# A nanobody interface with a SnoaL-like protein

The starting design was a nanobody modelled with all three complementarity-determining regions (CDRs) against a bacterial SnoaL-like domain-containing protein. All structures and binding outcomes described here were computed, and none was measured.

Target sequence: MAAKEVIMAYVEALGKGDVPTAFSYFSEEVQWHQPGNNQFSGLKKGADEIGKMISSMMEVSKGTFALTPNGNLMGNGNLVAMPLRFSGTIDDRKMDMSGIDLFQVEAGKITEIWLFSEDQEAEDTFWGK

Starting design: EVQLVESGGGLVQPGGSLRLSCAASRFTSDFSAMYWVRQAPGKGLEWVSEIALLMGTIKYPDSVKGRFTISRDNAKNTLYLQMNSLRPEDTAVYYCAARDFWSRVSDDPNDLDYRGQGTLVTVSS

The two are predicted to dock like this:
Amino acid sequence: MAAKEVIMAYVEALGKGDVPTAFSYFSEEVQWHQPGNNQFSGLKKGADEIGKMISSMMEVSKGTFALTPNGNLMGNGNLVAMPLRFSGTIDDRKMDMSGIDLFQVEAGKITEIWLFSEDQEAEDTFWGK
Amino acid sequence: EVQLVESGGGLVQPGGSLRLSCAASRFTSDFSAMYWVRQAPGKGLEWVSEIALLMGTIKYPDSVKGRFTISRDNAKNTLYLQMNSLRPEDTAVYYCAARDFWSRVSDDPNDLDYRGQGTLVTVSS
């Protein structure tokens, strides 16, 4: 399966709210890199830690955190860049910015992900410590 | 404990409109998707509308597409269904429903983690 096809399938599953299917595309040793200096920043290892991060983001934002594709997937070998828009509200703080998820795909599985945020200071302030 | 409470049902003439509301006891991070489903007299449950909460993807079956609109107001912990151009075959009990974040998606509308008590919509002359 080509790298872009793996990411398309992953995004399709998330679009249905089918988290178990989406996470089945993660390798056992998947690594997710959250940027910046906020409560969610740093390395998440494995689907369980990634899921806990997403679950916590939804909880602290009271379900307002949203993530949508914001352009076509762009491939380079086993790397796939996904432009995205992400937003949320925590009390009277608001976030709405662009970013990129960079995926590394090996043997039909996502092995590593890096988020790049357009405005890291704003994101850090939004999530807090 | 999750509670979903529907309101806004009633009697309406064909061609009319209604707006259903679903109040959640709390809008929780525990849901991956929310739904409207309905049950007409003597029939099984049928999907009416779906919204995936993380990505905001919305889906409708052909029977209601273009007439019904799902939306949400996160500040009020409320899900809505705007129903326009109503027809007698839309007569049903309408349920708000939700899927737990970690549950697998199923095509069976009876296989939902949470469902409210329902609100009756009657479309009749």
């Amino acid at each position: 399966m080509a790298a872009k096809e793996v990411i398309m399938a992953y995004v399709e599953a998330l679009g249905k709210g089918d988290v178990p299917t989406a996470f089945s595309y993660f390798s056992e040793e998947v690594q997710w890199h959250q940027p910046g200096n906020n409560q969610f920043s740093g390395l998440k290892k494995g689907a369980d830690e990634i899921g806990k991060m997403i679950s916590s983001m939804m909880e602290v934002s009271k379900g307002t955190f949203a993530l949508t594709p914001n352009g076509n997937l762009m491939g380079n070998g086993n790397l796939v860049a996904m432009p995205l828009r992400f937003s949320g509200t925590i009390d009277d703080r608001k976030m709405d910015m662009s970013g990129i998820d960079l995926f590394q795909v090996e043997a039909g599985k996502i092995t590593e992900i890096w988020l790049f945020s357009e405005d890291q200071e704003a994101e850090d302030t939004f999530w807090g410590k | 404990e999750v509670q979903l409470v529907e309101s806004g049902g009633g009697l309406v003439q064909p061609g009319g409109s209604l707006r259903l509301s679903c109040a959640a006891s709390r809008f929780t991070s525990d849901f991956s998707a929310m739904y409207w489903v309905r049950q007409a007299p003597g029939k099984g449950l049928e999907w009416v509308s779906e919204i995936a909460l993380l990505m905001g993807t919305i889906k409708y079956p052909d029977s209601v597409k273009g007439r019904f609109t799902i939306s949400r107001d996160n500040a009020k912990n409320t899900l809505y269904l705007q129903m326009n151009s109503l027809r007698p075959e839309d007569t049903a009990v309408y349920y708000c429903a939700a899927r737990d974040f970690w549950s697998r998606v199923s095509d069976d509308p009876n296989d939902l983690d949470y469902r409210g008590q329902g609100t009756l919509v009657t479309v009749s002359s």

Residues are numbered sequentially along each chain, not by an antibody convention, and belong to the binder unless labelled as target residues. In CDR1, S29 lay against target M58 and E59, and S32 hydrogen-bonded to the backbone of target G17. In CDR2, L54 met target F65 and paired its backbone with target L67, while M55 nestled among target V11, L14, G15 and P69. In CDR3, F101 and W102 covered a nonpolar patch around target V19, and R104 and V105 met target P20 and D18, respectively. Framework residue N74 touched target T64.

## CDR2 and the surface around target G15

The first design combined M55I, R104K and V105P, and its predicted affinity was lower than that of the start. The shorter, branched isoleucine no longer reached target V11 or P69, which may explain the loss. K104 exchanged contact with target P20 for a hydrogen bond to target T21, and P105 stayed against target D18.

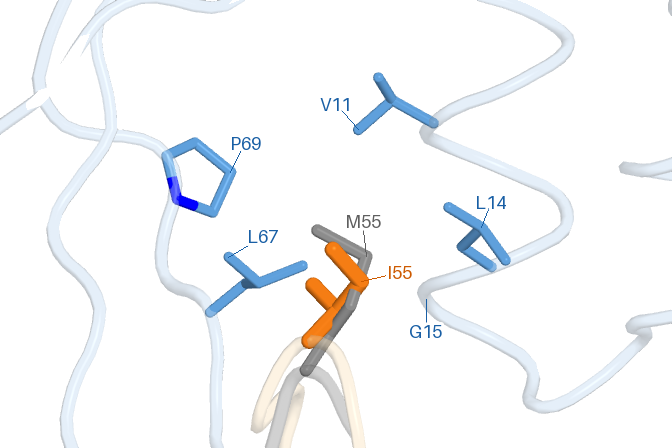
M55I beside target V11, L14, G15, L67 and P69, with the old side chain gray, the new one orange and target residues blue. Dashes in these pictures mark polar contacts in a single prediction; only those that persist from model to model count as bonds in the text.

A52S with M55F was computed to be negative for binding. S52 traded contact with target K16 for a hydrogen bond to the backbone of target G15. F55 kept methionine's partners and added target L67, so the contacts offered no clear explanation, although a rigid ring may fit less comfortably than a flexible chain.

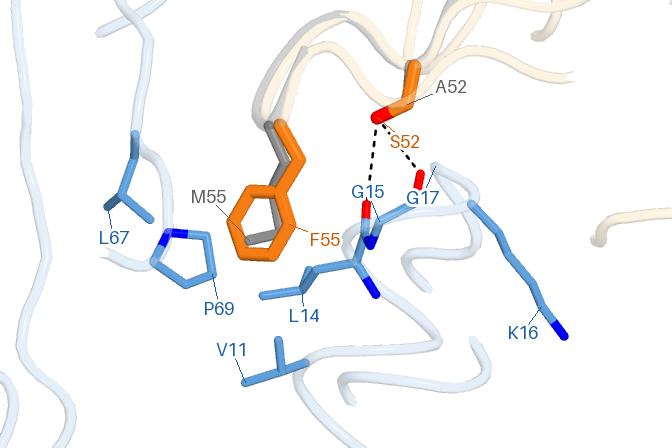
M55F and A52S with target V11, L14, G15, K16, L67 and P69.

For predicted binding, E50Y with M55Y was detrimental. Y50 leaned on target K16, while Y55 left target G15, reached target M82 and took over the backbone bond to target L67. L54 lost both that bond and its contact with target F65, suggesting that the bulky tyrosine had displaced the loop. The starting sequence remained the working design.

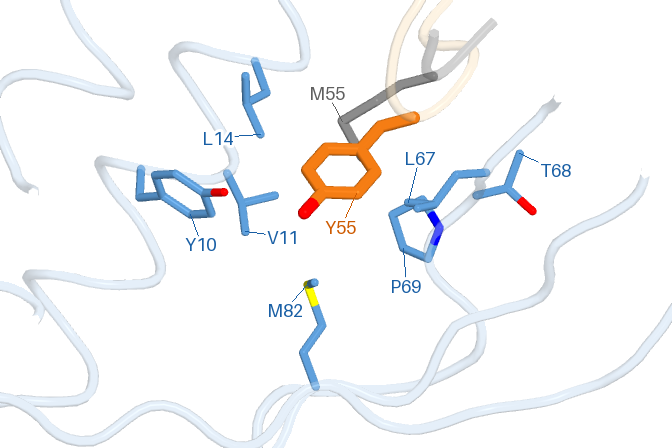
M55Y among target V11, L14, L67, P69 and M82.

G56P and V105P, when placed in the working design, shifted modelled binding favorably. P56 rested on target A66, where glycine had made no lasting contact, and M55 gained target L67, although A52 lost target K16. P105 met target D18 as valine had. Proline may have both added surface and stiffened the loops, but neither change was tested alone. Both were carried forward.

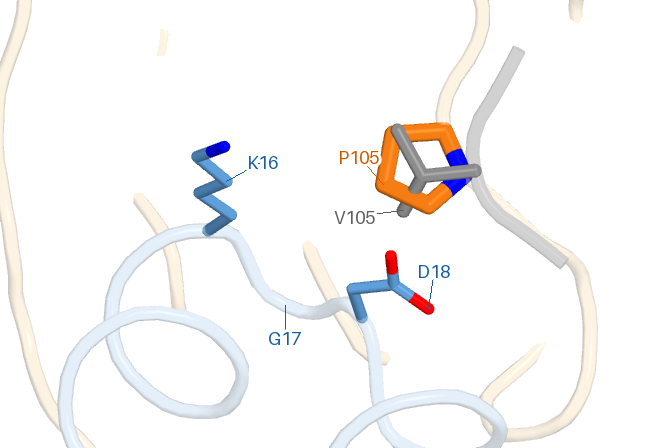
V105P beside target K16, G17 and D18.

With T28L, T57R and R99G introduced, the binder was predicted to bind about as before. R57 replaced threonine's hydrogen bond to the backbone of target G15 with a salt bridge to target E12, possibly an even exchange. Neither L28 nor G99 engaged the target steadily, and the changes were set aside.

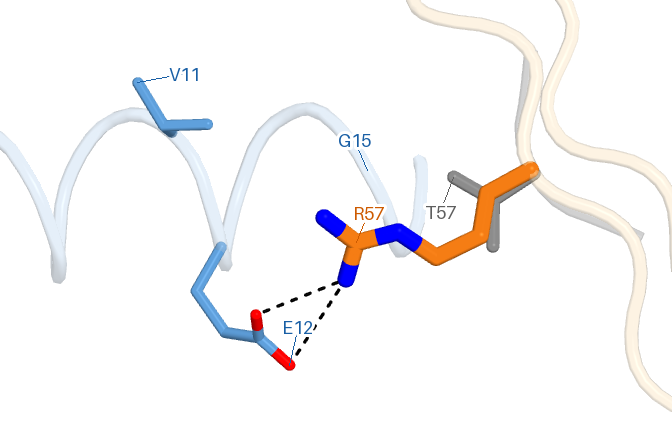
T57R with target V11, E12 and G15.

## CDR2, CDR3 and the surface around target V19 and M58

Next to the working design, the variant with T28Y and L54V was expected to bind worse. Y28 settled against target K62 and G63, which threonine had only grazed. V54 kept the backbone bond, but its packing moved from target F65 and L67 to target I54 and M58, and S29 lost target M58. Leucine's longer reach probably mattered.

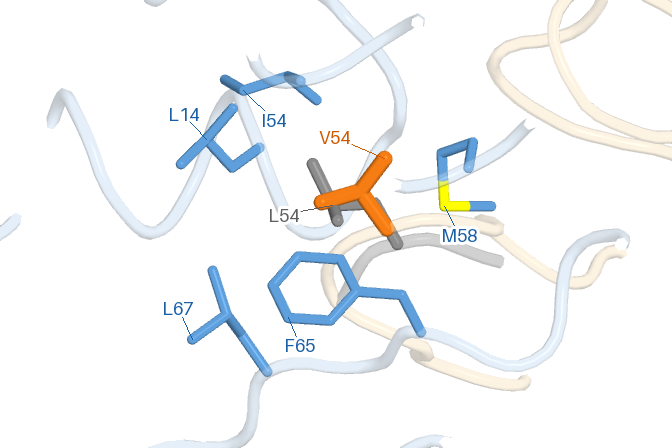
L54V among target L14, I54, M58, F65 and L67.

The design carrying A52S, T57R and F101M had higher predicted affinity. R57 again exchanged the hydrogen bond to target G15 for a salt bridge with target E12, but S52 now supplied a bond to that backbone, plausibly making the pair complementary. M101 kept target V19 and reached target M58 instead of target I54. All three changes entered the working design, their separate contributions unresolved.

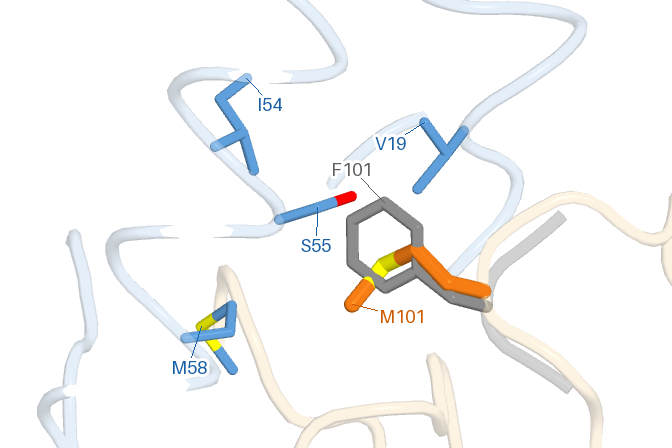
F101M with target V19, I54, S55 and M58.

S52M with W102P was computed to be strongly negative for binding. The binder could not be placed reliably, so its new contacts were unknown. The changes removed the hydroxyl that had bonded to target G15 and the indole that had covered target V19, F23 and G51 and bonded to target S55. Either loss could have contributed.

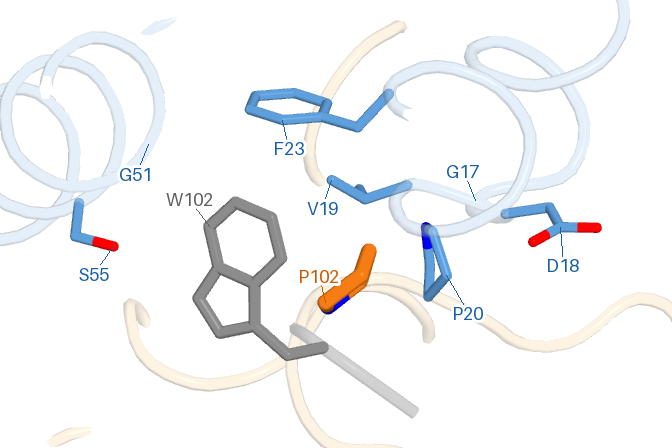
W102P laid onto the earlier design's pose, near target V19, P20, F23, G51 and S55.

For modelled binding, W102M with R104I was detrimental. M102 retained only target V19, and neighboring M101 lost target M58, suggesting that a slender chain could not replace the broad ring. I104 touched target P20 but could not reproduce arginine's hydrogen bond to target T21.

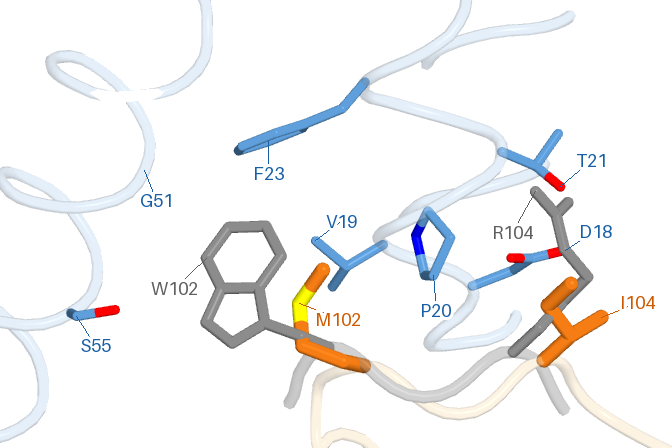
W102M and R104I with target V19, P20, T21, F23, G51 and S55.

## CDR1 and the target loop around G63

Placing S29D, S52N and P105V in the working design shifted predicted binding unfavorably. D29 added contact with target E59, N52 kept the bond to target G15 while touching target K16, and V105 remained on target D18. Repulsion between D29 and the target glutamate was one possible cause, alongside crowding at position 52 or a looser CDR3.

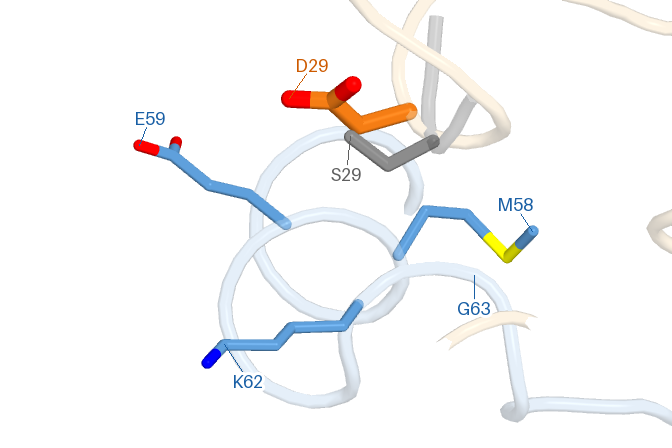
S29D beside target M58, E59, K62 and G63.

Once T28L and D100E were introduced, the binder was predicted to bind far more loosely. Neither new side chain held a steady contact with the target. Elsewhere, W102 gained target P20, but M55, N74 and M101 lost target G15, T64 and M58, respectively. Such scattered losses suggested an indirect effect on loop shape or binder orientation.

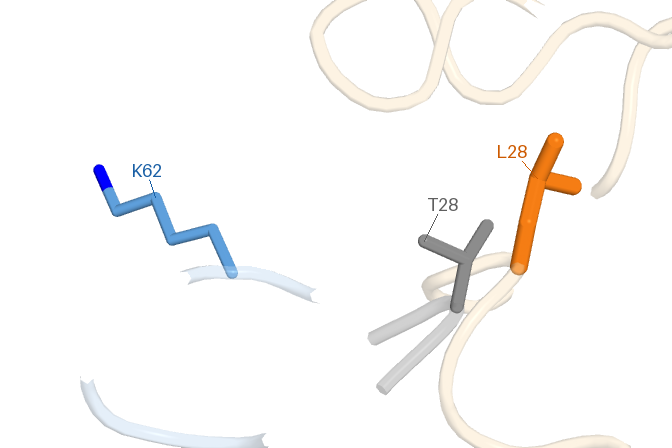
T28L near target K62.

Compared with the working design, the variant with T28L, D30K and R99G was expected to bind better. L28 now rested on target G63 and P105 gained target G17, while positions 30 and 99 still lacked stable contacts. These small differences did not fully explain the gain, particularly as T28L and R99G had appeared in a neutral design. The result did, however, make D100E the likelier cause of the preceding loss. All three changes were retained.

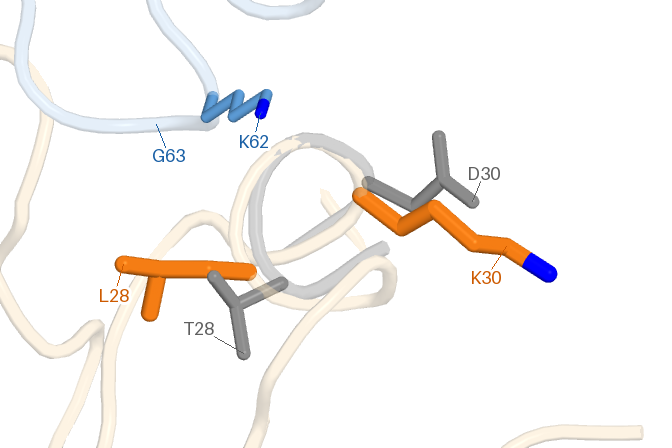
T28L and D30K near target K62 and G63.

## CDR2 along the target strand at L67

The design with S32I, P56Y and S103R had much lower predicted affinity. I32 reached target V19 but forfeited the hydrogen bond to target G17. Y56 moved from target A66 to target T68 and formed a backbone bond with target L67, while L54 lost target F65 and M101 lost target M58. R103, like serine, only brushed target P20. The larger side chains may have unseated their neighbors.

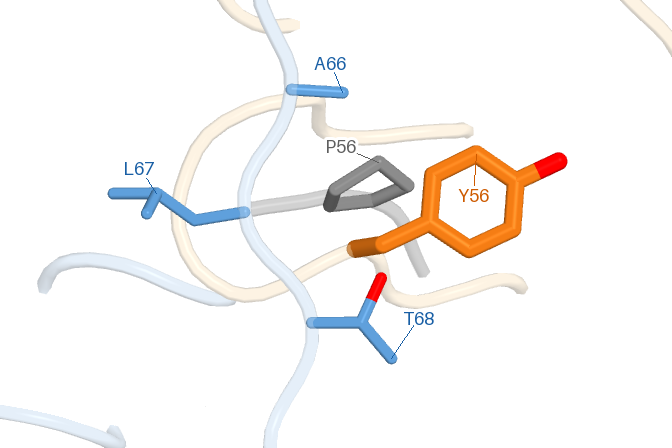
P56Y beside target A66, L67 and T68.

L54D with R104K was computed to be strongly negative for binding, and no dependable arrangement of the complex emerged. Aspartate would put a charge where leucine had lain against nonpolar target F65 and L67, a probably costly burial. Lysine might also have disturbed arginine's contacts with target D18, P20 and T21.

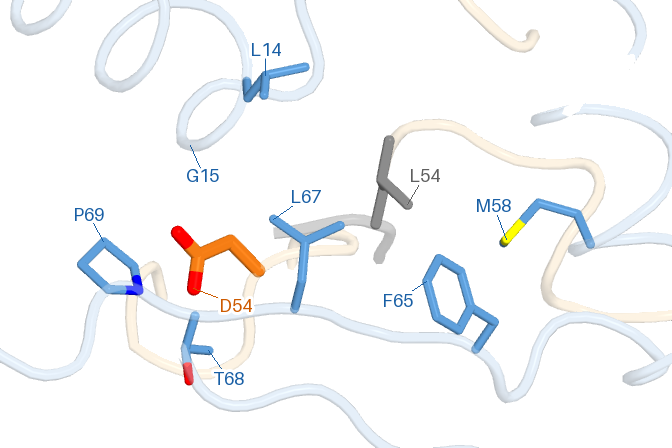
L54D laid onto the earlier design's pose, near target L14, M58, F65 and L67.

For predicted binding, the combination of S29V, L54M and M101H was severely detrimental. The binder's placement was again too uncertain to interpret. Valine lacked the hydroxyl of S29, which had bonded to target E59, methionine changed the shape presented to target F65, and histidine brought polarity toward target V19 and M58. No single cause could be assigned.

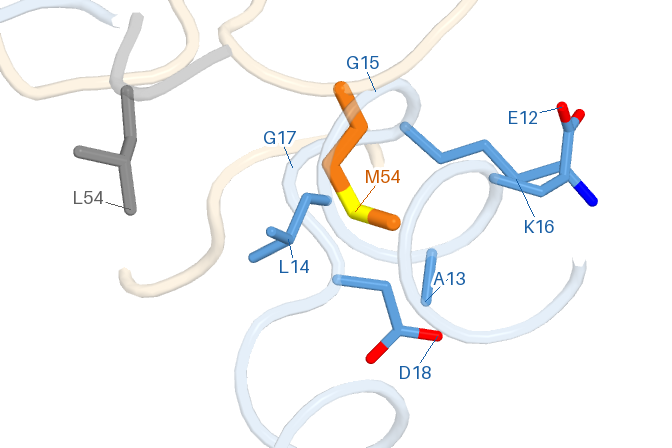
L54M laid onto the earlier design's pose, with target residues E12 through D18.

## The CDR1 serines

S29R and S32L, placed in the working design, shifted modelled binding sharply for the worse. R29 formed a salt bridge with target E59, but both it and M101 lost target M58. L32 gained target V19 at the expense of the hydrogen bond to target G17, as isoleucine had. Small polar side chains therefore appeared to suit these positions better.

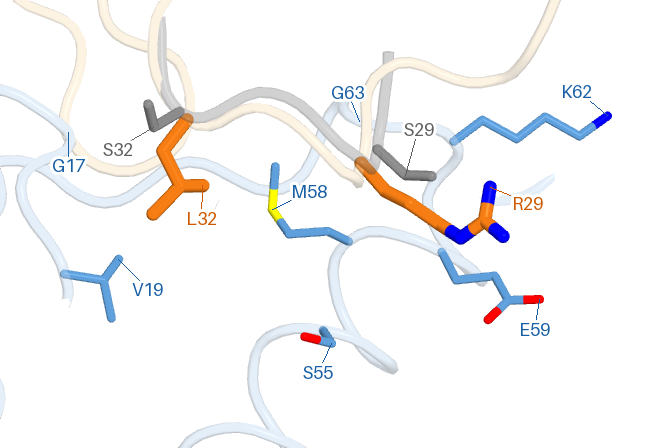
S29R and S32L with target G17, V19, M58 and E59.

## What the target favors

The best design overall carried T28L, D30K, A52S, G56P, T57R, R99G, F101M and V105P. It was predicted to bind far better than the start, with a confidently modelled interface.

Final design: EVQLVESGGGLVQPGGSLRLSCAASRFLSKFSAMYWVRQAPGKGLEWVSEISLLMPRIKYPDSVKGRFTISRDNAKNTLYLQMNSLRPEDTAVYYCAAGDMWSRPSDDPNDLDYRGQGTLVTVSS

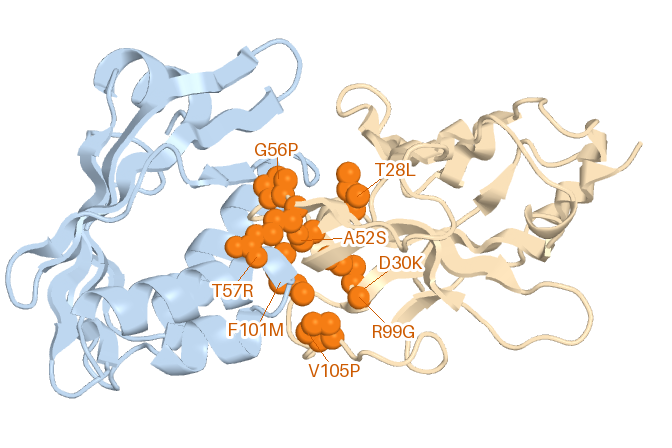
The final complex, with the target pale blue, the binder pale orange and side chains that differ from the start as orange spheres.

Because changes always came in groups, the preferences at individual positions remained inferences. The predictions favored a nonpolar core: leucine at 54 against target F65 and L67, with its backbone bond intact; flexible methionine at 55 between target V11, L14 and P69; methionine at 101 spanning target V19 and M58; and tryptophan at 102 reaching target F23 and G51.

Around this core, they favored serines at 29, 32 and 52, bonding respectively to target E59 and the backbones of target G17 and G15. Arginine suited position 57, facing target E12 with S52 alongside, and position 104, near target T21. Prolines suited positions 56 and 105.

The predictions disfavored designs with branched or aromatic residues at 55, replacements for L54 or W102, or larger side chains at those three serines. They also argued for keeping D100, despite its lack of steady target contact. An added contact or salt bridge generally did not improve predicted binding when core contacts were lost with it.